Substitutions in a minibinder designed against TsaB

The target was the bacterial TsaB subunit of N6-L-threonylcarbamoyladenine synthase: MIEVLVITISNPLLIGIYKDKKLLKEIKLDGLTSDKLPMLFKDLLEEFEIKTIAYVNTPGSFMSIKIAYIFLKTICQIKKINFLAIDGFTFNQNSPIKALGKKYFINNNGVVKVDFLPNLSKIQDFELPKSIENIKFSQATLPIYNLPAV

The starting design was a 63-residue minibinder: MKFNKYKFFRKIIKLFLPKKDIDPELIKKLLKNYAEFAGDDKELQKKFKEVNPEVLKEELKKD

In silico complex, binder last:
């Protein structure tokens, strides 16, 4: 069973191909997501029978979330693939996520706020998990913006 | 640079939508999705909400 995870809020974007819940392939997408994402998935759909696509839908008002959402929702509707979402804090050890300017999204027990970080080195990189067996994805796939859309 | 929503929509349709036996309900869902994607562009939103399958087929021919 092939499942795909798209971490939309890292730079580069991280795309994990999972076989039977275990990471099979990692793809880094550098540059303009709107140019590269369609061609990448054209190739992936030819190579794999994808059953599920999950993406990071929060936090942020970043264009990469919006582009990924509309693209992934559309191809999942066309190809009848199960479409799921999850928050980005799952993939960086619940550390702060860069927002706008010098502010960060901070998740404190499910409550997300935006605040300055006083020069702390607590930020962890985003990583694709080696297994998704114990990750609970949501069927609520709308982007959740914690910032103004502008 | 401003993201070109029309160009992106055309690319998705061109690459993924089958050329035949297209379910009309799928076309309606796709147009609704792109109307939502247009967001604050009220002219684009109106256009997509009023579009029928014939207009979508025209977008596929604009290569």

The site lay on helical stretches of the target spanning S34 to L45 and M63 to K79, where lysines bordered nonpolar residues such as P38, I67, I70, F71, I75 and I78. The binder met it with its first two helices and nearby loops. All structures and binding effects described here were computed, not measured. Each mutant was made from, and compared with, the running best, initially the starting design.

K11W/F37Y altered a first-helix lysine that lay against target P38 and a second-helix phenylalanine that contacted target K66 and I70. Predicted binding was far weaker. The mutant could not be placed reliably on the target, so no contacts explained the loss, and neither substitution could be singled out.

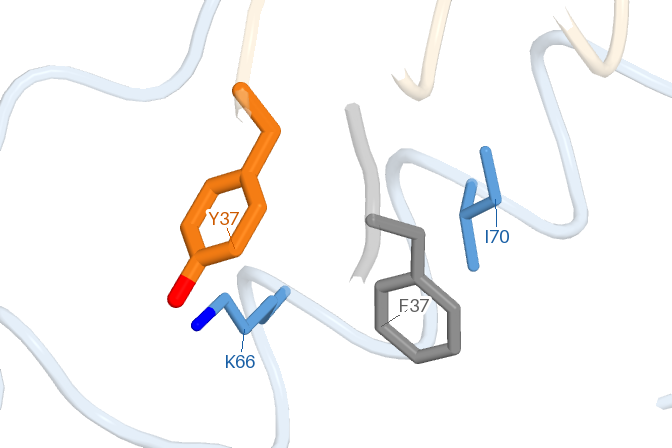
F37Y, overlaid on the earlier pose, with the old side chain gray, the new one orange and target K66 and I70 blue. Each close-up shows one of several predicted models, with close polar atoms joined by dashes; the description keeps to bonds found in a majority of the models.

F16L/L26V shortened two binder side chains. F16, in the first helix, sat among target P38, F41, K42, L45, F71 and I75, while L26, in the second, touched target Q77 and I78. The mutant was a poorer predicted binder. L16 reached only target I75 and I78, and V26 kept only I78. The smaller residues probably covered this largely nonpolar surface less fully.

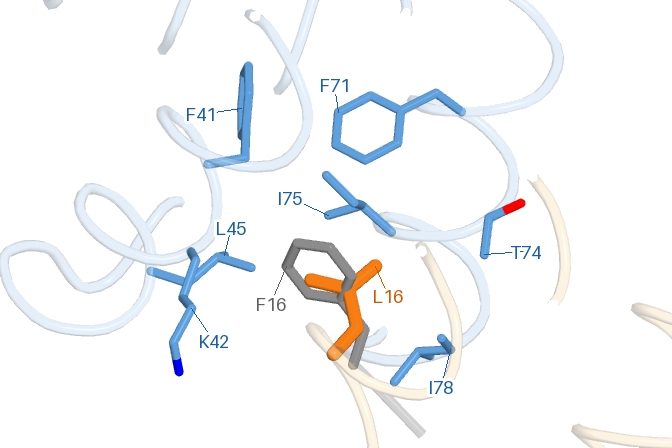
F16L among target F41, K42, L45, F71, I75 and I78.

Y34W enlarged a second-helix residue that had no persistent contact with the target. Predicted affinity was lower. W34 lay against target I70 and F71, but the binder adopted a different pose, suggesting that in this sequence the larger ring was accommodated at the expense of the original fit.

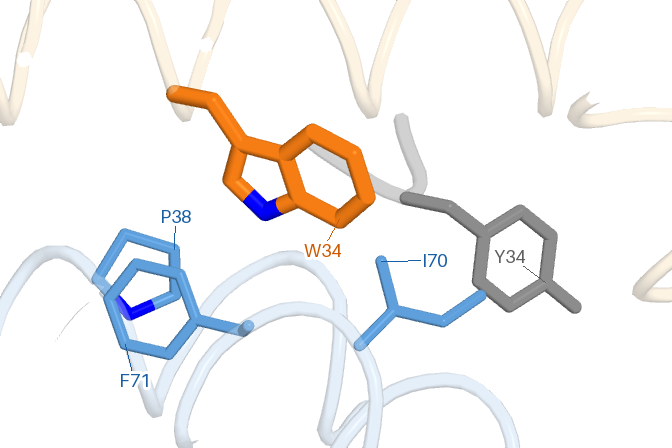
Y34W near target P38, I70 and F71, with the old binder laid onto the new pose.

In L15Y/L17I/E36R, the original first-helix L15 had contacted target P38, M39 and K42, loop residue L17 had touched target I78, and second-helix E36 had formed a salt bridge with target K73. The combination was predicted to destabilize the complex. Y15 made no lasting contact, I17 stayed on target I78, and R36 merely grazed target L142. Lost packing at position 15 and a positive charge near a target lysine were both plausible causes.

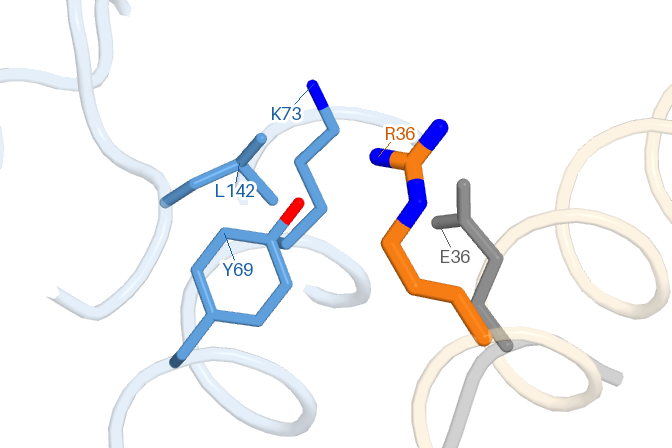
E36R with target Y69, K73 and L142.

F8V replaced a first-helix ring that spanned target S34, P38, I67, I70 and F71. The result was a predicted loss. V8 only brushed target S34, and the short, branched side chain seemed unable to bridge the two helical stretches as phenylalanine had.

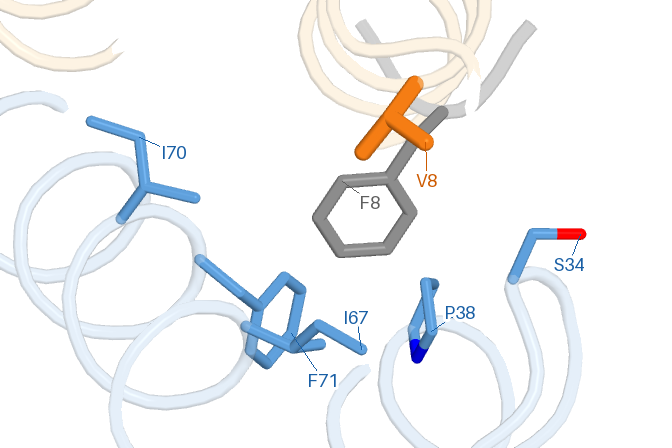
F8V facing target S34, P38, I67, I70 and F71.

F16Q/N33E/F37Y changed the ring in the pocket around target F41 and F71, a second-helix asparagine hydrogen-bonded to target K73 and Q77, and the ring on target K66 and I70. Predicted affinity was much lower, and no dependable pose emerged. A polar glutamine would be expected to suit that oily pocket poorly, although its effect was not isolated.

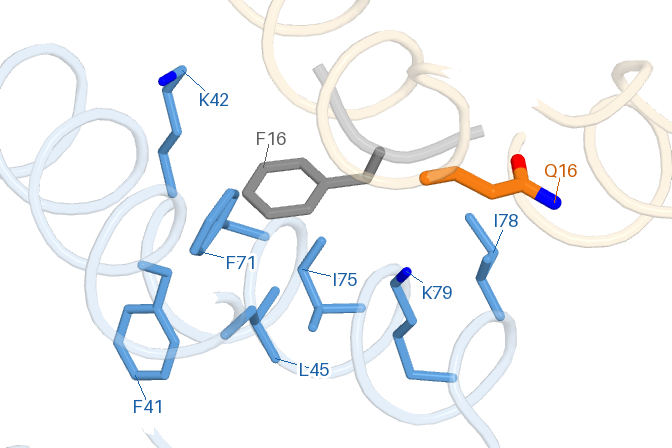
F16Q with target F41, K42, L45, F71 and I75.

F3Y/I12Y introduced tyrosines at a loop position touching target S34 and I67 and a first-helix position touching target F71 and T74. This was a far poorer predicted binder, with no well-defined placement. Crowding at position 12 or the cost of burying a hydroxyl may have contributed, but there were no reliable contacts to test either idea.

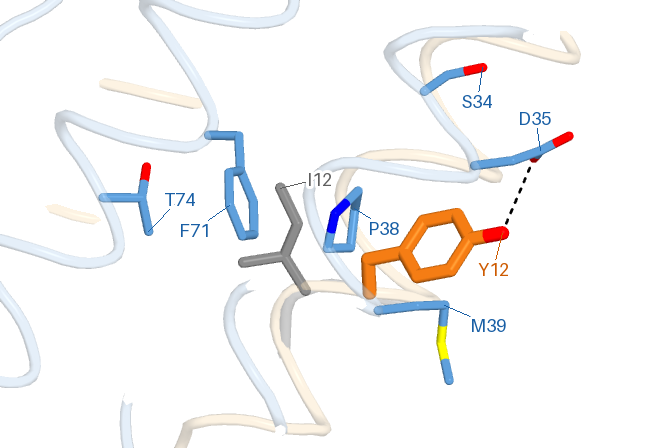
I12Y near target S34, P38, M39, F71 and T74.

L30M/E36Q/F37Y lay entirely in the second helix, where L30 contacted target I78, E36 paired with target K73, and F37 rested on target K66 and I70. A large predicted loss followed. The bound arrangement was uncertain, leaving the cause unresolved.

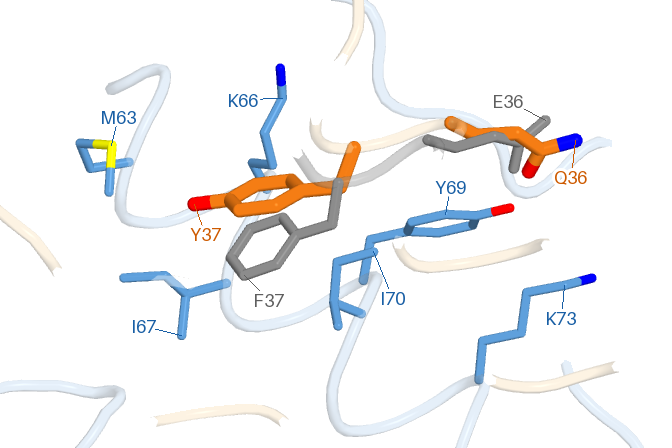
F37Y and E36Q beside target K66, Y69, I70 and K73.

N33Q/F37V lengthened the amide that bonded to target K73 and Q77 and removed the ring from target K66 and I70. Predicted binding was weaker. Q33 kept only the hydrogen bond to target Q77, V37 touched target Y69 instead, and binder L26 came away from target Q77 and I78. The second helix appeared to sit less snugly.

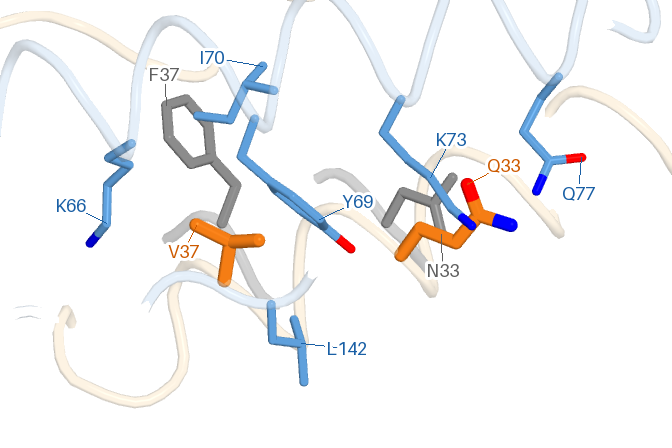
F37V and N33Q near target K66, Y69, I70, K73 and Q77, with the old binder laid onto the new pose.

F37Y alone added a hydroxyl to the ring lying on target K66 and I70. It was predicted to stabilize the complex, and this mutant became the running best. Y37 contacted target Y69 and I70. Elsewhere, binder Y34 gained a hydrogen bond to target T74, I12 reached target P38, and L30 reached target Q77. These adjustments apparently outweighed the loss of the salt bridge and hydrogen bond to target K73 and of binder K11's packing against target P38. The earlier losses involving F37Y therefore probably arose from its companions or from the combinations.

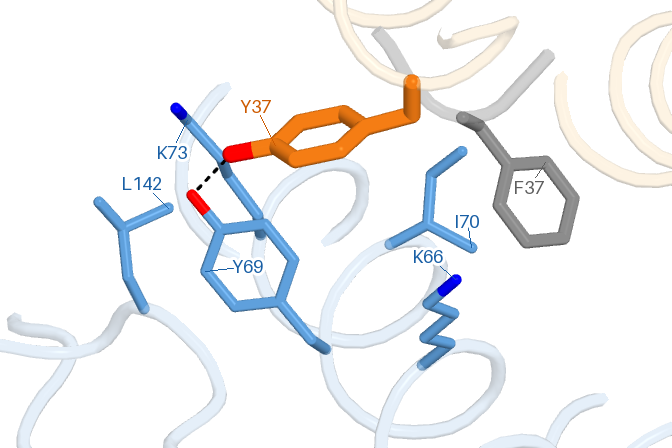
F37Y with target K66, Y69, I70, K73 and L142.

F8L/F16A/Y37N removed the rings that lay on target S34, P38, I67 and F71, in the pocket around target F41, and on target Y69 and I70, respectively. Predicted affinity was far lower. No credible pose was found, plausibly because so much nonpolar surface had been stripped away at once.

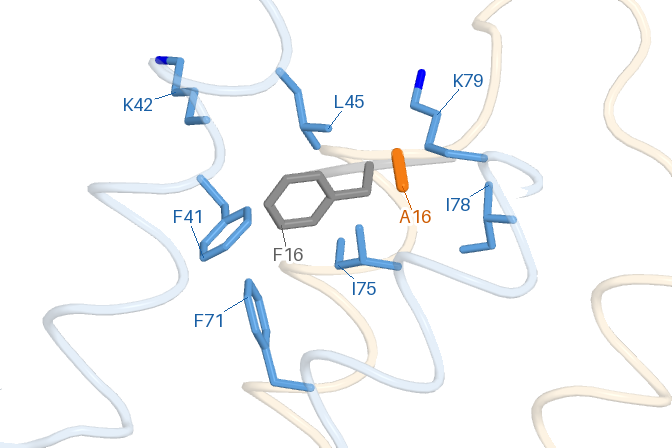
F16A with target F41, K42, L45, F71 and I75.

K11E/L15K/Y37L changed K11, now in glancing contact with target S34 and D35; L15, lightly touching target P38, M39 and K42; and Y37, on target Y69 and I70. The set was predicted to destabilize the complex greatly. E11 had no consistent partner, K15 lay against target K42, and L37 retained only target I70. Repulsion between the lysines and reduced coverage at position 37 could both have contributed.

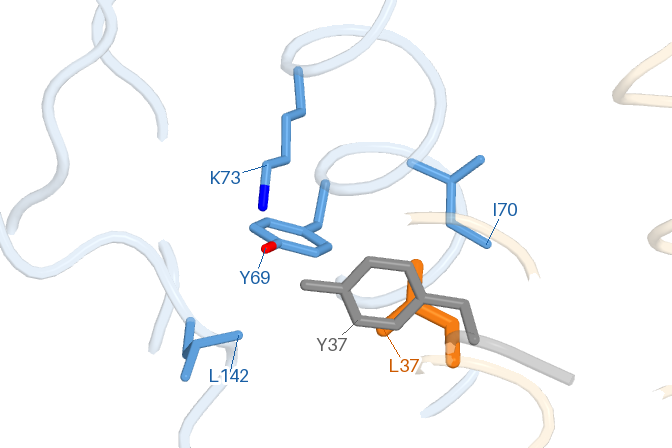
Y37L beside target Y69, I70, K73 and L142.

F16I/Y34F put a branched residue in the pocket around target F41 and removed the hydroxyl from Y34, which rested on target I70 and T74 and hydrogen-bonded to the latter. The predicted loss was large, and the binder's position could not be established. Poorer pocket filling and phenylalanine's inability to make that bond were possible reasons.

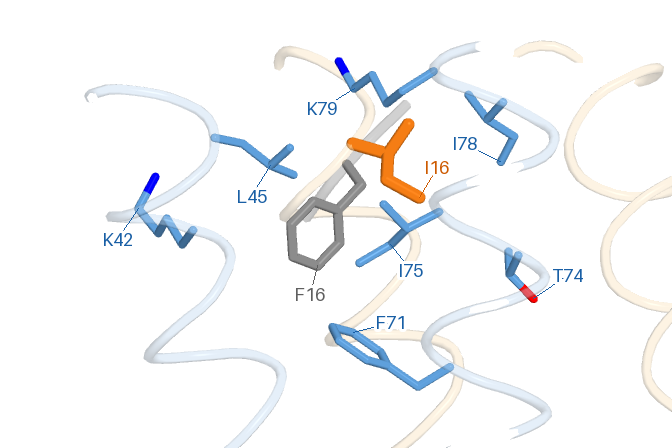
F16I near target K42, L45, F71, I75 and I78.

K5Y/Y34W/Y37F replaced a first-helix lysine lacking a regular target partner, the tyrosine bonded to target T74, and the tyrosine on target Y69 and I70. Predicted binding was stronger, and all three substitutions passed into the running best. Y5 skimmed target M63, K66, I67 and I70; W34 contacted target I70 and hydrogen-bonded to T74; and the restored F37 covered target K66, Y69 and I70. The indole could evidently supply both packing and a hydrogen-bond donor. Removing binder K5, which had been near the like-charged target K66 in the starting design, may also have helped. Since Y34W alone had been a predicted loss, its value seemed to depend on context.

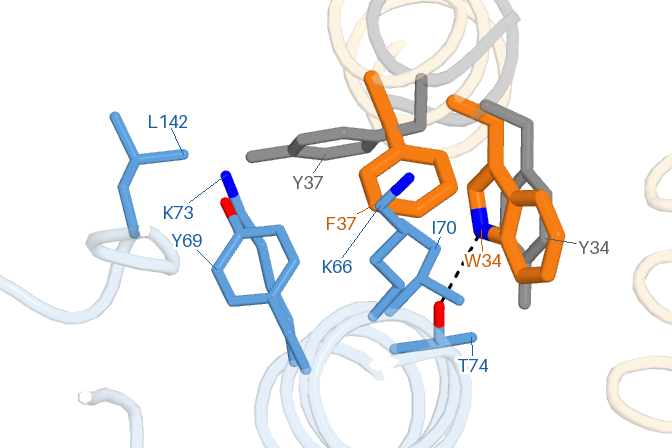
Y37F and Y34W with target K66, Y69, I70, K73 and T74.

F16R/L17F/L26Y placed a charge at the position occupying the target's F41 pocket and enlarged two leucines that touched target I78. The mutant was a much poorer predicted binder and had no trustworthy pose. Burying arginine would probably be costly, and the new rings may have crowded one another.

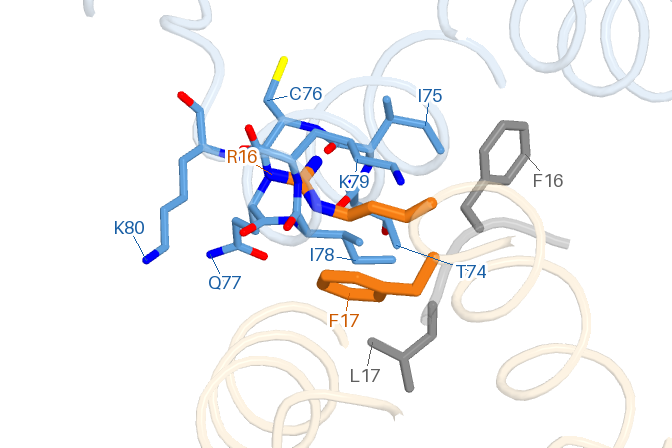
F16R and L17F, overlaid on the earlier pose, near target I75, Q77, I78 and K79.

L17I/K62N changed the loop leucine on target I78 and a fourth-helix lysine with no sustained target contact. Predicted affinity was higher, making this the running best. I17 still touched target I78, N62 remained without a partner, and the backbone of binder F16 gained a hydrogen bond to target K79. Branching near the backbone at position 17 may have adjusted the loop, but neither substitution was tested alone, and L17I had earlier been part of a predicted loss.

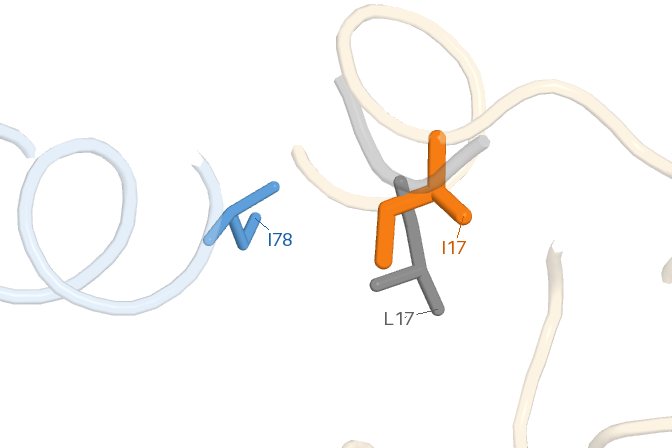
L17I beside target I78.

F16I/W34F exchanged the ring in the target's F41 pocket and the indole that met target I70 and T74. Predicted binding was much weaker. I16 touched target K42, L45, I75 and I78 but no longer P38, F41 or F71, while F34 kept target I70. The hydrogen bond to target T74 and the backbone bonds to target K42 and K79 disappeared. Incomplete pocket filling and lost polar contacts likely outweighed the packing gained by binder Y5, F8 and L15.

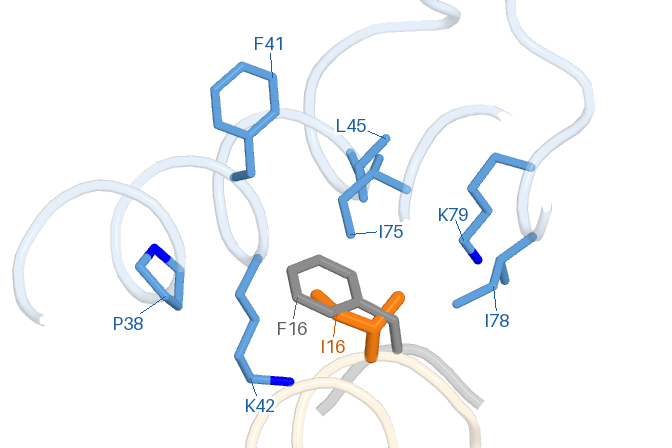
F16I among target P38, F41, K42, L45, I75, I78 and K79.

F3Y/F16V modified the loop ring on target S34, M63 and I67 along with the occupant of the target's F41 pocket. The pair gave a large predicted loss. Y3 no longer contacted target S34, V16 reached only target I75 and I78, and the backbone bonds to target K42 and K79 were again absent. Valine was probably too small for the pocket, though F3Y may have shared responsibility.

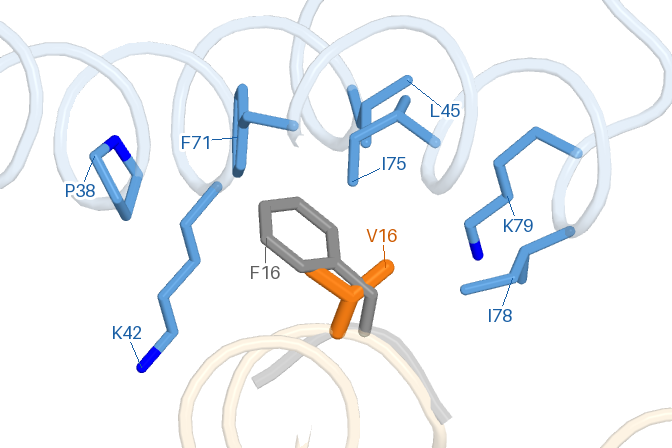
F16V with target P38, K42, L45, F71, I75 and I78.

Y5L/F16V/W34V substituted aliphatic residues for the rings on target I67, in the target's F41 pocket, and on target I70 and T74. Predicted affinity was much lower. The binder took a different pose, with L5 on target I78, V34 on target T74, and V16 against target Y69, I70 and P143, its backbone bonded to target Y145. The rings had presumably helped to fix the binder's orientation.

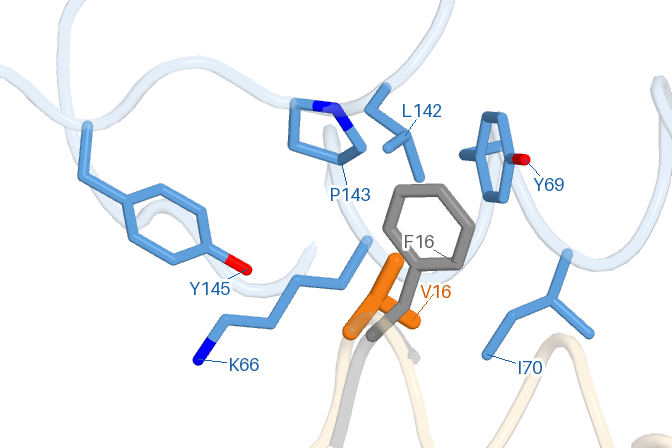
F16V near target Y69, I70, P143 and Y145, with the old binder laid onto the new pose.

The overall best design was the L17I/K62N mutant, which differed from the start by K5Y/L17I/Y34W/K62N. It was a far better predicted binder than the starting design, and its interface was modelled with confidence.

Its sequence was: MKFNYYKFFRKIIKLFIPKKDIDPELIKKLLKNWAEFAGDDKELQKKFKEVNPEVLKEELKND

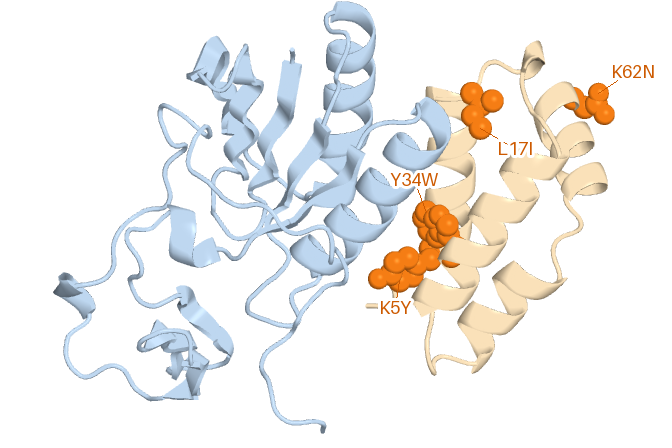
The final complex, with the target pale blue, the binder pale orange and the side chains that differ from the start as orange spheres.

Taken together, the predictions favored an aromatic, largely nonpolar binder face. Phenylalanine suited position 8, bridging target S34 and P38 to I67 and F71, and position 16, filling the pocket lined by target P38, F41, K42, L45, F71 and I75. Every mutant that replaced binder F16 was a predicted loss, although each carried other substitutions too. Around this core, the favored design placed F3 and Y5 on target I67, I12 on target F71 and T74, L15 on target M39, and I17 and L30 on target I78. An aromatic residue, phenylalanine or tyrosine according to context, suited position 37 over target Y69 and I70.

The favored polar contacts were hydrogen bonds: from a ring bearing a donor at binder position 34 to target T74, from N33 to target Q77, and through the backbone at positions 15 and 16 to target K42 and K79. The salt bridge to target K73 appeared dispensable. The predictions argued against shrinking binder F8 and, on the evidence of combined substitutions, against aliphatic, polar or charged residues at 16, smaller residues at 37, loss of the donor at 34, and positive charges beside the target's lysines.